# A Nanobody on the Strands and Loops of a Crystallin Domain

The surface covered by this binder is a mixed one. Strands supply a greasy strip of leucine, valine and cysteine, interrupted by charged residues, and the neighbouring loops add aspartates, glycines and an arginine. The target is a beta/gamma crystallin from Streptomycetaceae, and the sequence shown may be one domain of it. The binder is a nanobody, which reaches the surface through its three variable loops, CDR1 to CDR3.

Every structure and binding outcome described here was computed, and none was measured.

Target sequence: MRIRTRRLTAGLFSAALVGSALAIAPTAQAQAPAAAASCYDFAIPYTKDAGDVDLPVGRLFSTSTACADINIKPNTNRYIKVCFETQGRLDCQANYTLAYAGQWNTIATNVRDGALFVFSFRSDARSTGSWAA

Starting binder sequence: QVQLVESGGGLVQPGGSLRLSCAASGSISRFYSVGWYRQAPGEQRESVASMYGNGLTKYADSVKGRFTISRDNAKNTVALQMNSLKPEDTAVYYCHAYRLRYGKQEDYWGQGTQVTVSS

Co-folded model of the target and the binder:
């Protein structure tokens, strides 16, 4: 019965305590702009199904007080624009923005709090990621 | 193509109530908004009440507290309960909905139903 020669001896020996406990993650985050850090703290994951170009479908997202802009971080490169709802009408940006995979991309700037909107993708391929507005 | 048909209009005394119904010929689950507009003779059509797919509602200031919008997704219907009716509510009421298809807004309108509030 190999009960546990390793249970704690190797675990206690994690010398990684020494190197990793030190200041790696917190220090880097302290340099982020306060507005950007606050905004991305409220990021919401999304899945846009294959066959759809709108996100979300059949409802609207809303901007918050945490973000001045509408941002998206897709897992693959996507051309994306925003459409705003006003008085029963969706008015879309004239041009798509190329949103690069794995990073935050601003699609619309200086938007009012509580604005109702949807993302419109050029491609109907499935897309996943996060958004923050 | 989805068609919208209103019903429930009529003549009612001030202070009375009516319930308008809008039946859709197809699913309304992909519509961003369903709601009601009204138009009195010689006036522009105005939004009265809207319900978005997430349940958010908006009302014109003149009807807040008196009108209530609701929807029944299983029956593909939208209703407007109108209480405490005033002569100023006299108008043709239109069911309206919209969705996006390939990045373009598609609007759907009913034929309208007359509401008359008079002694």
């Amino acid at each position: 019965m190999r009960i546990r020669t390793r249970r704690l001896t190797a675990g206690l020996f994690s010398a990684a305590l020494v190197g990793s406990a030190l200041a790696i993650a917190p220090t880097a985050q302290a340099q982020a702009p306060a507005a950007a850090a606050s905004c991305y703290d409220f990021a919401i994951p999304y899945t846009k199904d294959a066959g759809d170009v709108d996100l979300p479908v059949g409802r609207l997202f809303s901007t918050s007080t945490a973000c001045a802009d509408i941002n998206i971080k897709p897992n693959t490169n996507r051309y994306i624009k925003v459409c705003f709802e006003t008085q029963g009408r969706l008015d879309c940006q004239a041009n798509y923005t190329l949103a690069y995979a794995g990073q935050w991309n601003t699609i619309a700037t200086n938007v009012r709090d509580g604005a109702l909107f949807v993302f419109s993708f050029r491609s109907d391929a499935r897309s996943t990621g996060s958004w923050a507005a | 193509q989805v068609q919208l048909v209103e019903s429930g209009g009529g003549l009612v005394q001030p202070g009375g109530s009516l319930r308008l119904s809008c039946a859709a010929s197809g699913s309304i689950s992909r519509f961003y908004s369903v709601g009601w507009y009204r138009q009195a003779p010689g006036e522009q059509r105005e939004s009265v009440a809207s319900m978005y797919g997430n349940g958010l509602t908006k009302y014109a200031d003149s009807v807040k507290g008196r009108f209530t919008i609701s929807r029944d997704n299983a029956k593909n219907t939208v209703a407007l309960q109108m209480n405490s009716l005033k002569p100023e509510d006299t108008a043709v009421y239109y069911c309206h909905a919209y969705r996006l298809r390939y990045g373009k807004q598609e609007d759907y309108w009913g034929q309208g139903t007359q509401v008359t509030v008079s002694s």

Residues are numbered sequentially along each chain, not by an antibody scheme. In the starting model, binder R30 formed a salt bridge with target D52, and binder Y32 lay across target G58, R59, L60 and V118. Binder Y52 and K58 both met target E85, while binder Y98, L100 and Q105 lined the region around target L90. Each design below changed the running best. A substitution predicted to improve binding was carried forward, and any other was set aside.

## CDR1 and CDR2 over the L60 and E85 region

The first design carried Y52L, in CDR2. Bearing the Y52L substitution, the binder was predicted to bind the target far more strongly, and L52 was carried forward. Y52 had packed on target L60, E85 and L116 and hydrogen-bonded to E85. L52 kept only the packing on L60 and E85. An apolar side chain probably suits L60 well enough to repay the lost hydrogen bond.

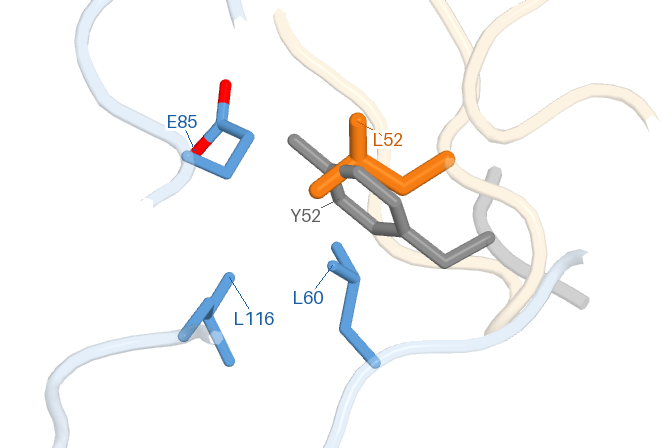
Close-up of Y52L, with the old side chain gray, the new one orange and target residues L60, E85 and L116 blue. In every panel, a dashed line is a polar contact in that particular model; the text follows the consensus of the predictions, so the two can differ.

The next design joined a CDR1 change to a CDR3 change, F31I + L100V. Binding was evaluated computationally for the pair, which was expected to hurt it badly. F31 had made only marginal contact with target G58, whereas L100 had packed on D54, C83 and L90. The new complex could not be placed with confidence, so its contacts cannot be read. Valine is smaller than leucine and may fill the site less well, but the pair does not show which change did the harm.

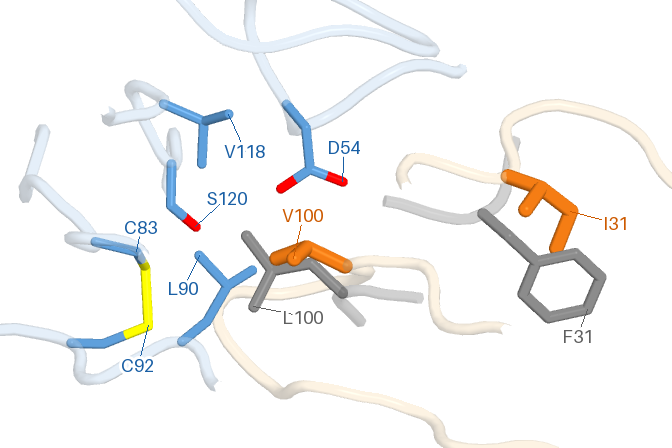
Close-up of F31I + L100V, with target residues including D54, C83, L90 and V118.

F31Y tested position 31 alone. Swapped into the running best, the F31Y change was predicted to impair binding to the target severely. Y31 grazed target G58 just as F31 had, and no other contact changed. The contacts therefore do not explain the result.

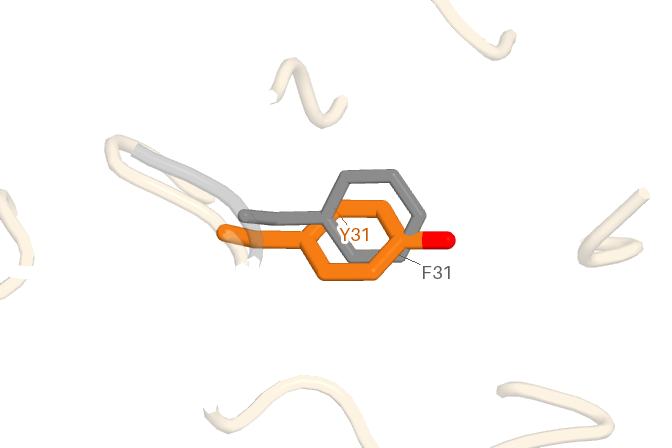
Close-up of F31Y, where no target residue is close enough to be drawn.

L52K returned to the CDR2 position now held by leucine. Owing to L52K, the complex was predicted to weaken greatly. K52 packed on target L60, E85 and L116 and formed a salt bridge with E85, but binder K58 lost its own salt bridge with that same residue. The likely reading is that charge pairing was moved rather than added, at the price of an apolar side chain.

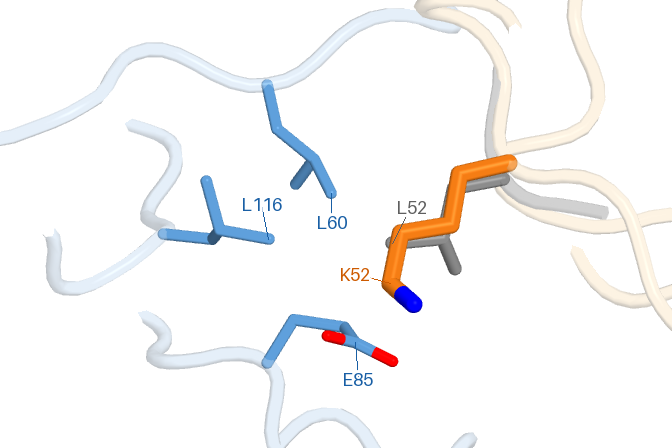
Close-up of L52K, with target residues L60, E85 and L116.

G53Y placed a large aromatic side chain on a CDR2 glycine. Bearing the G53Y substitution, the binder was predicted to bind the target far less strongly. G53 had only skimmed target G58 and R59. Y53 packed on R59 and L60 and hydrogen-bonded to the backbone of L60, yet binder L52 lost its packing on L60, and Y32 lost contacts with V57 and the backbone of G58. The added bulk probably disturbed better-placed neighbours.

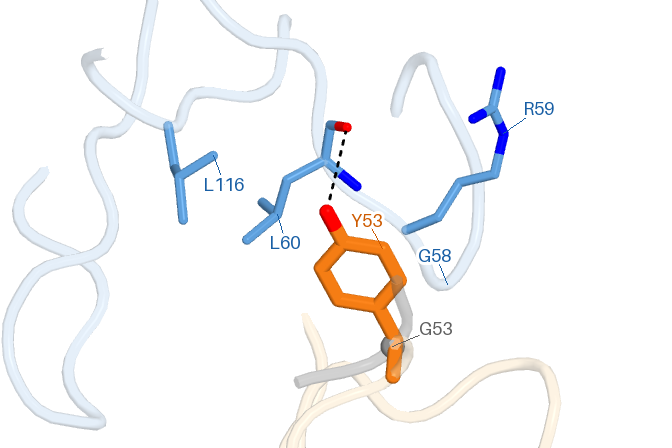
Close-up of G53Y, with target residues G58, R59, L60 and L116.

## CDR3 along the L90 strand, with CDR1 and CDR2 beside it

Y98H changed a CDR3 residue. Binding was evaluated computationally for Y98H, which was predicted to hurt it. Y98 had packed on target G88, R89 and L90. H98 kept the packing on R89 and hydrogen-bonded to the backbone of L90, but no longer packed on G88 or L90. Histidine is more polar than tyrosine, which may suit it less to the greasy side of this site.

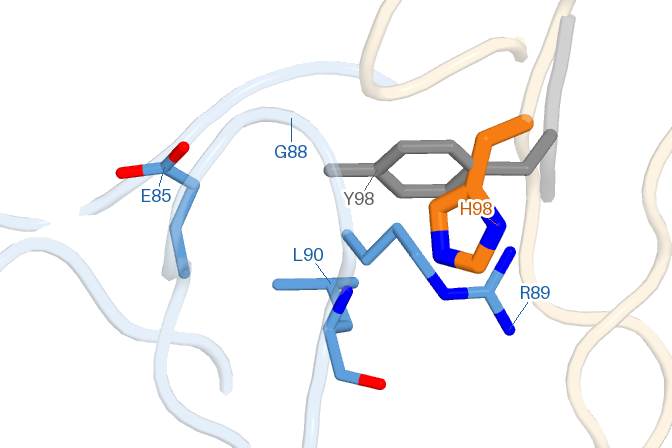
Close-up of Y98H, with target residues E85, G88, R89 and L90.

Y32K + G53L altered CDR1 and CDR2 together. Swapped into the running best, the pair was predicted to impair binding to the target severely. Y32 had been a hub, packing on target V57, G58, R59, L60, L90 and V118 and hydrogen-bonding to D54 and to the backbone of P56 and G58. G53 had made only slight contact. No trustworthy placement emerged for the new complex. Losing the aromatic ring at position 32 is a plausible cause, though G53L may have contributed.

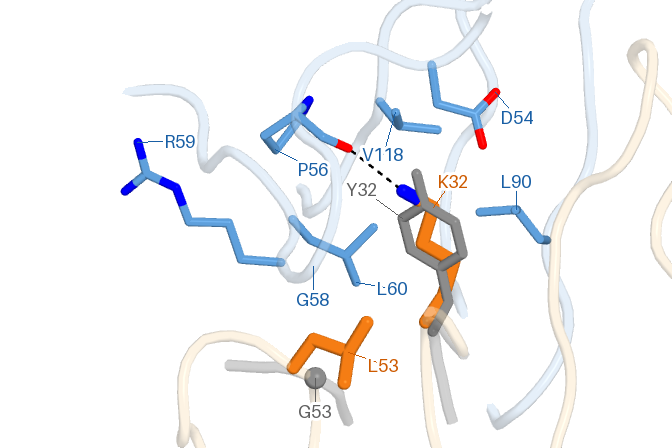
Close-up of Y32K + G53L, with target residues including D54, P56, L60, L90 and V118.

G103R put a long, positively charged side chain on a CDR3 glycine. Owing to G103R, the complex was predicted to weaken greatly. The backbone of G103 had hydrogen-bonded to target S120. R103 instead packed on V53 and hydrogen-bonded to the backbone of R122, while the S120 bond disappeared. The new contacts probably did not make up for that loss.

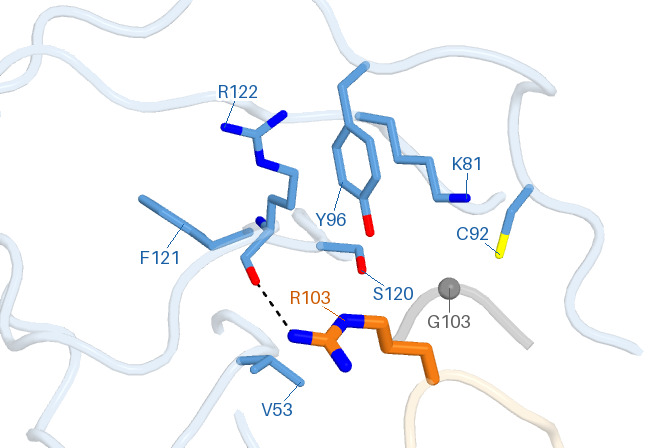
Close-up of G103R, with target residues including V53, Y96, S120 and R122.

G53Q tried a polar side chain at the CDR2 glycine. Bearing the G53Q substitution, the binder was predicted to bind the target far less strongly. Q53 packed on target G58 and R59, where G53 had hardly reached. As with tyrosine there, binder L52 lost its packing on L60, and Y32 lost V57 and the backbone of G58. A side chain at this position again seems to have cost more than it brought.

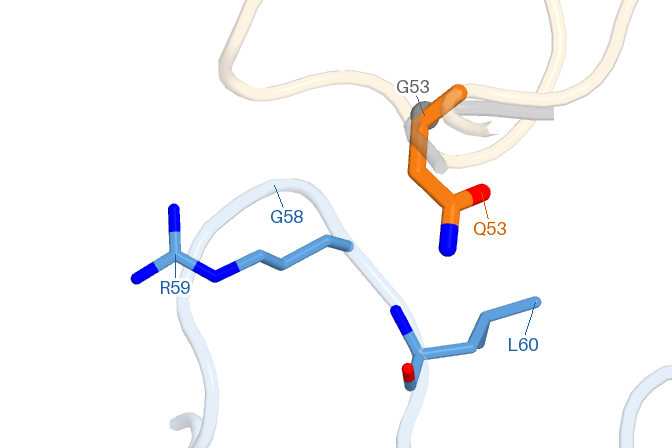
Close-up of G53Q, with target residues G58, R59 and L60.

Y98W + L100E changed two CDR3 residues. Binding was evaluated computationally for the pair, which was expected to hurt it badly. W98 packed on target E85, G88 and L90, giving up R89. E100 hydrogen-bonded to S120 and packed on C83, L90 and V118, but sat close to D54, which carries the same negative charge. That repulsion is a likely contributor, although the share owed to each change is unknown.

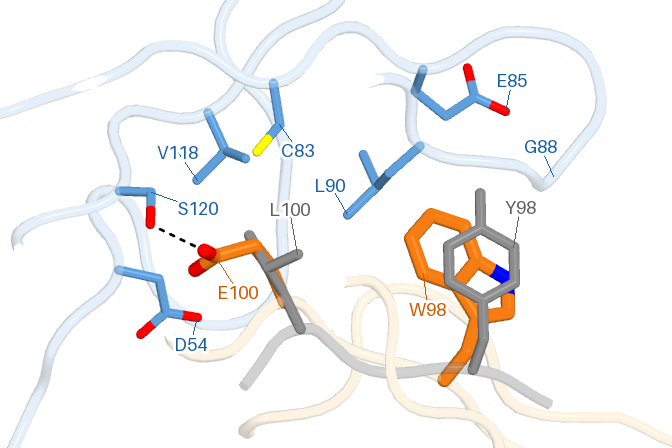
Close-up of Y98W + L100E, with target residues including D54, E85, L90, V118 and S120.

## E85 and the ends of the loops

K58Y + Q105P paired a CDR2 change with a CDR3 change. Swapped into the running best, the pair was predicted to boost binding to the target, and both were carried forward. K58 had formed a salt bridge with target E85. Y58 hydrogen-bonded to E85 instead and packed on E85 and Q87. Q105 had packed on R89 and hydrogen-bonded to the backbone of L90, whereas P105 only brushed R89. Tyrosine's mix of ring and hydroxyl may suit position 58, but the gain belongs to the pair.

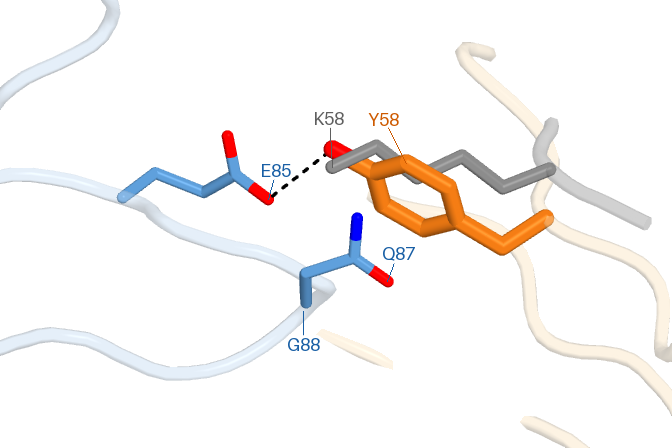
Close-up of K58Y, with target residues E85, Q87 and G88.

R30E + G53D introduced two acidic residues, in CDR1 and CDR2. Owing to R30E + G53D, the complex was predicted to weaken greatly. R30 had formed a salt bridge with target D52 and packed on V57, while G53 had touched G58 and R59 only lightly. The modelled complex had no dependable arrangement. Reversing the charge opposite D52 probably hurt, but G53D was present too.

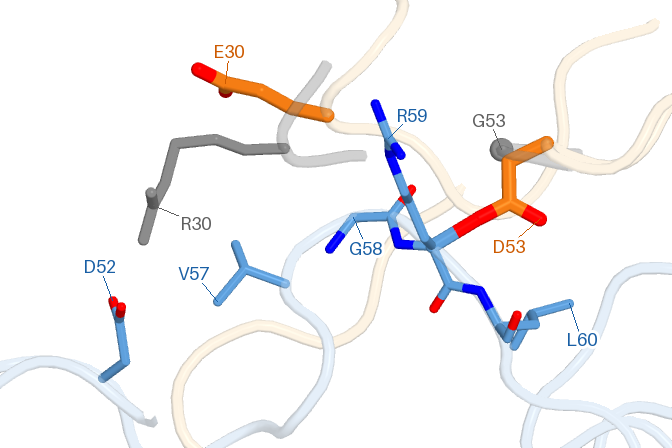
Close-up of R30E + G53D, with target residues D52, V57, G58, R59 and L60.

S33V exchanged a small polar CDR1 residue for an apolar one. Bearing the S33V substitution, the binder was predicted to bind the target with about the same strength, so S33 was retained. S33 had made slight contact with target G88, and V33 packed on it. Glycine has no side chain to reward the larger partner, which may be why little changed.

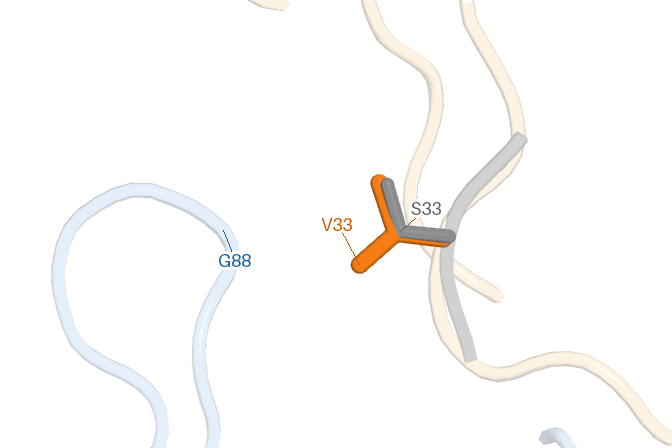
Close-up of S33V, with target residue G88.

Y98L revisited CDR3. Binding was evaluated computationally for Y98L, which was predicted to help it, and L98 was carried forward. Y98 had packed on target R89 and L90 and hydrogen-bonded to the backbone of L90. L98 kept the packing without the hydrogen bond. An apolar side chain probably matches L90 well. Nearby, binder N54 gained a hydrogen bond to the backbone of L60, while Y32 lost its bond to D54.

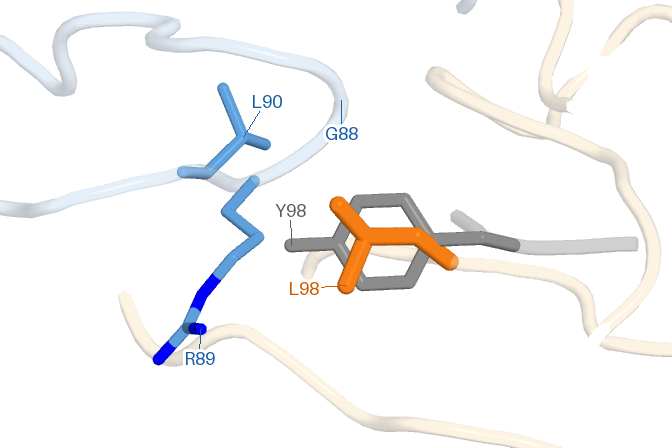
Close-up of Y98L, with target residues G88, R89 and L90.

L100V + G103S changed two CDR3 positions. Swapped into the running best, the pair was predicted to impair binding to the target severely. L100 had packed on target D54, C83, L90 and V118, and the backbone of G103 had hydrogen-bonded to K81 and S120. The new complex gave no reliable model. A shorter side chain at 100 may have filled the site poorly, but the two effects cannot be separated.

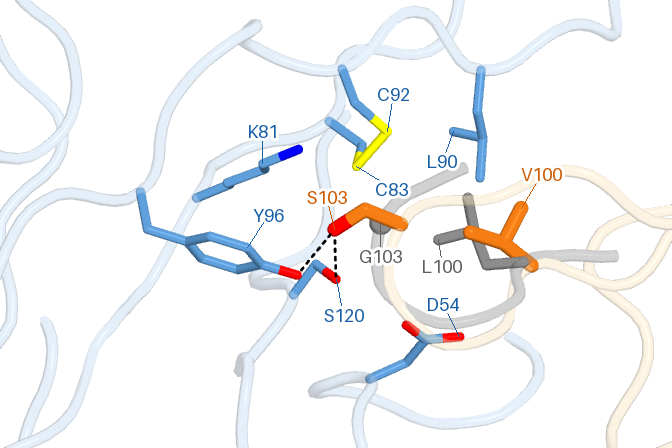
Close-up of L100V + G103S, with target residues including K81, C83, L90 and S120.

G103D placed an acidic side chain on the same CDR3 glycine. Owing to G103D, the complex was predicted to weaken greatly. D103 packed on target Y96, but the backbone hydrogen bonds to K81 and S120 were lost, as was binder N54's contact with L60. Losing those backbone bonds is the likeliest cause.

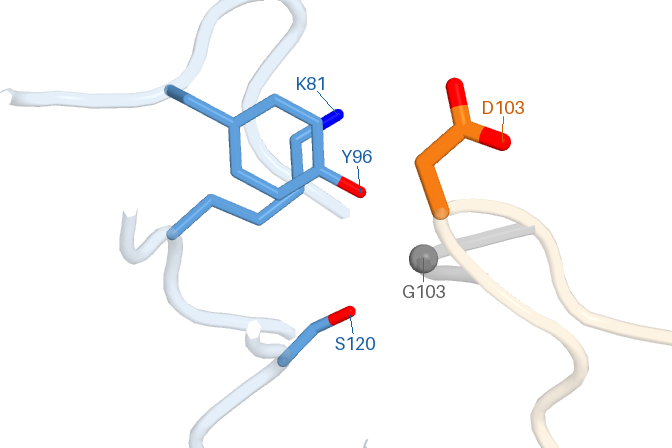
Close-up of G103D, with target residues K81, Y96 and S120.

The best design overall therefore carried Y52L, K58Y, Q105P and Y98L, and was predicted to bind far more strongly than the starting binder.

Final binder sequence: QVQLVESGGGLVQPGGSLRLSCAASGSISRFYSVGWYRQAPGEQRESVASMLGNGLTYYADSVKGRFTISRDNAKNTVALQMNSLKPEDTAVYYCHALRLRYGKPEDYWGQGTQVTVSS

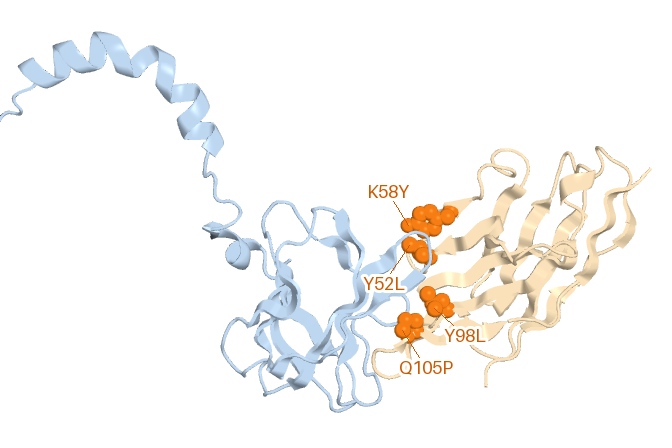
The whole final complex, with the target pale blue, the binder pale orange and the side chains that differ from the start shown as orange spheres.

## What this surface asks of a binder

The predictions favor apolar side chains against the greasy strip. Leucine was preferred at binder position 52, beside target L60, over both tyrosine and lysine. Leucine was also preferred at position 98, beside L90, where histidine did worse than tyrosine; tryptophan was tried only alongside L100E. L100 sits among D54, C83, L90 and V118 and is best kept, though valine and glutamate there were tested only in pairs.

Near target E85, tyrosine at position 58 is favored, with the caution that it arrived together with P105. R30 faces D52, where a positive charge makes sense, and Y32 spans much of the surface with its aromatic ring. Each of those two was replaced only in combination, so their importance is inferred.

Glycines 53 and 103 are best left alone. Every replacement tried at either was predicted to be strongly harmful, alone or in a pair, even when it added contacts. F31 should also stay, although the contacts do not say why. Position 33 appears tolerant of serine or valine. Above all, the predictions advise against side chains that gain a contact by displacing good neighbours, and against negative charge facing D52 or D54.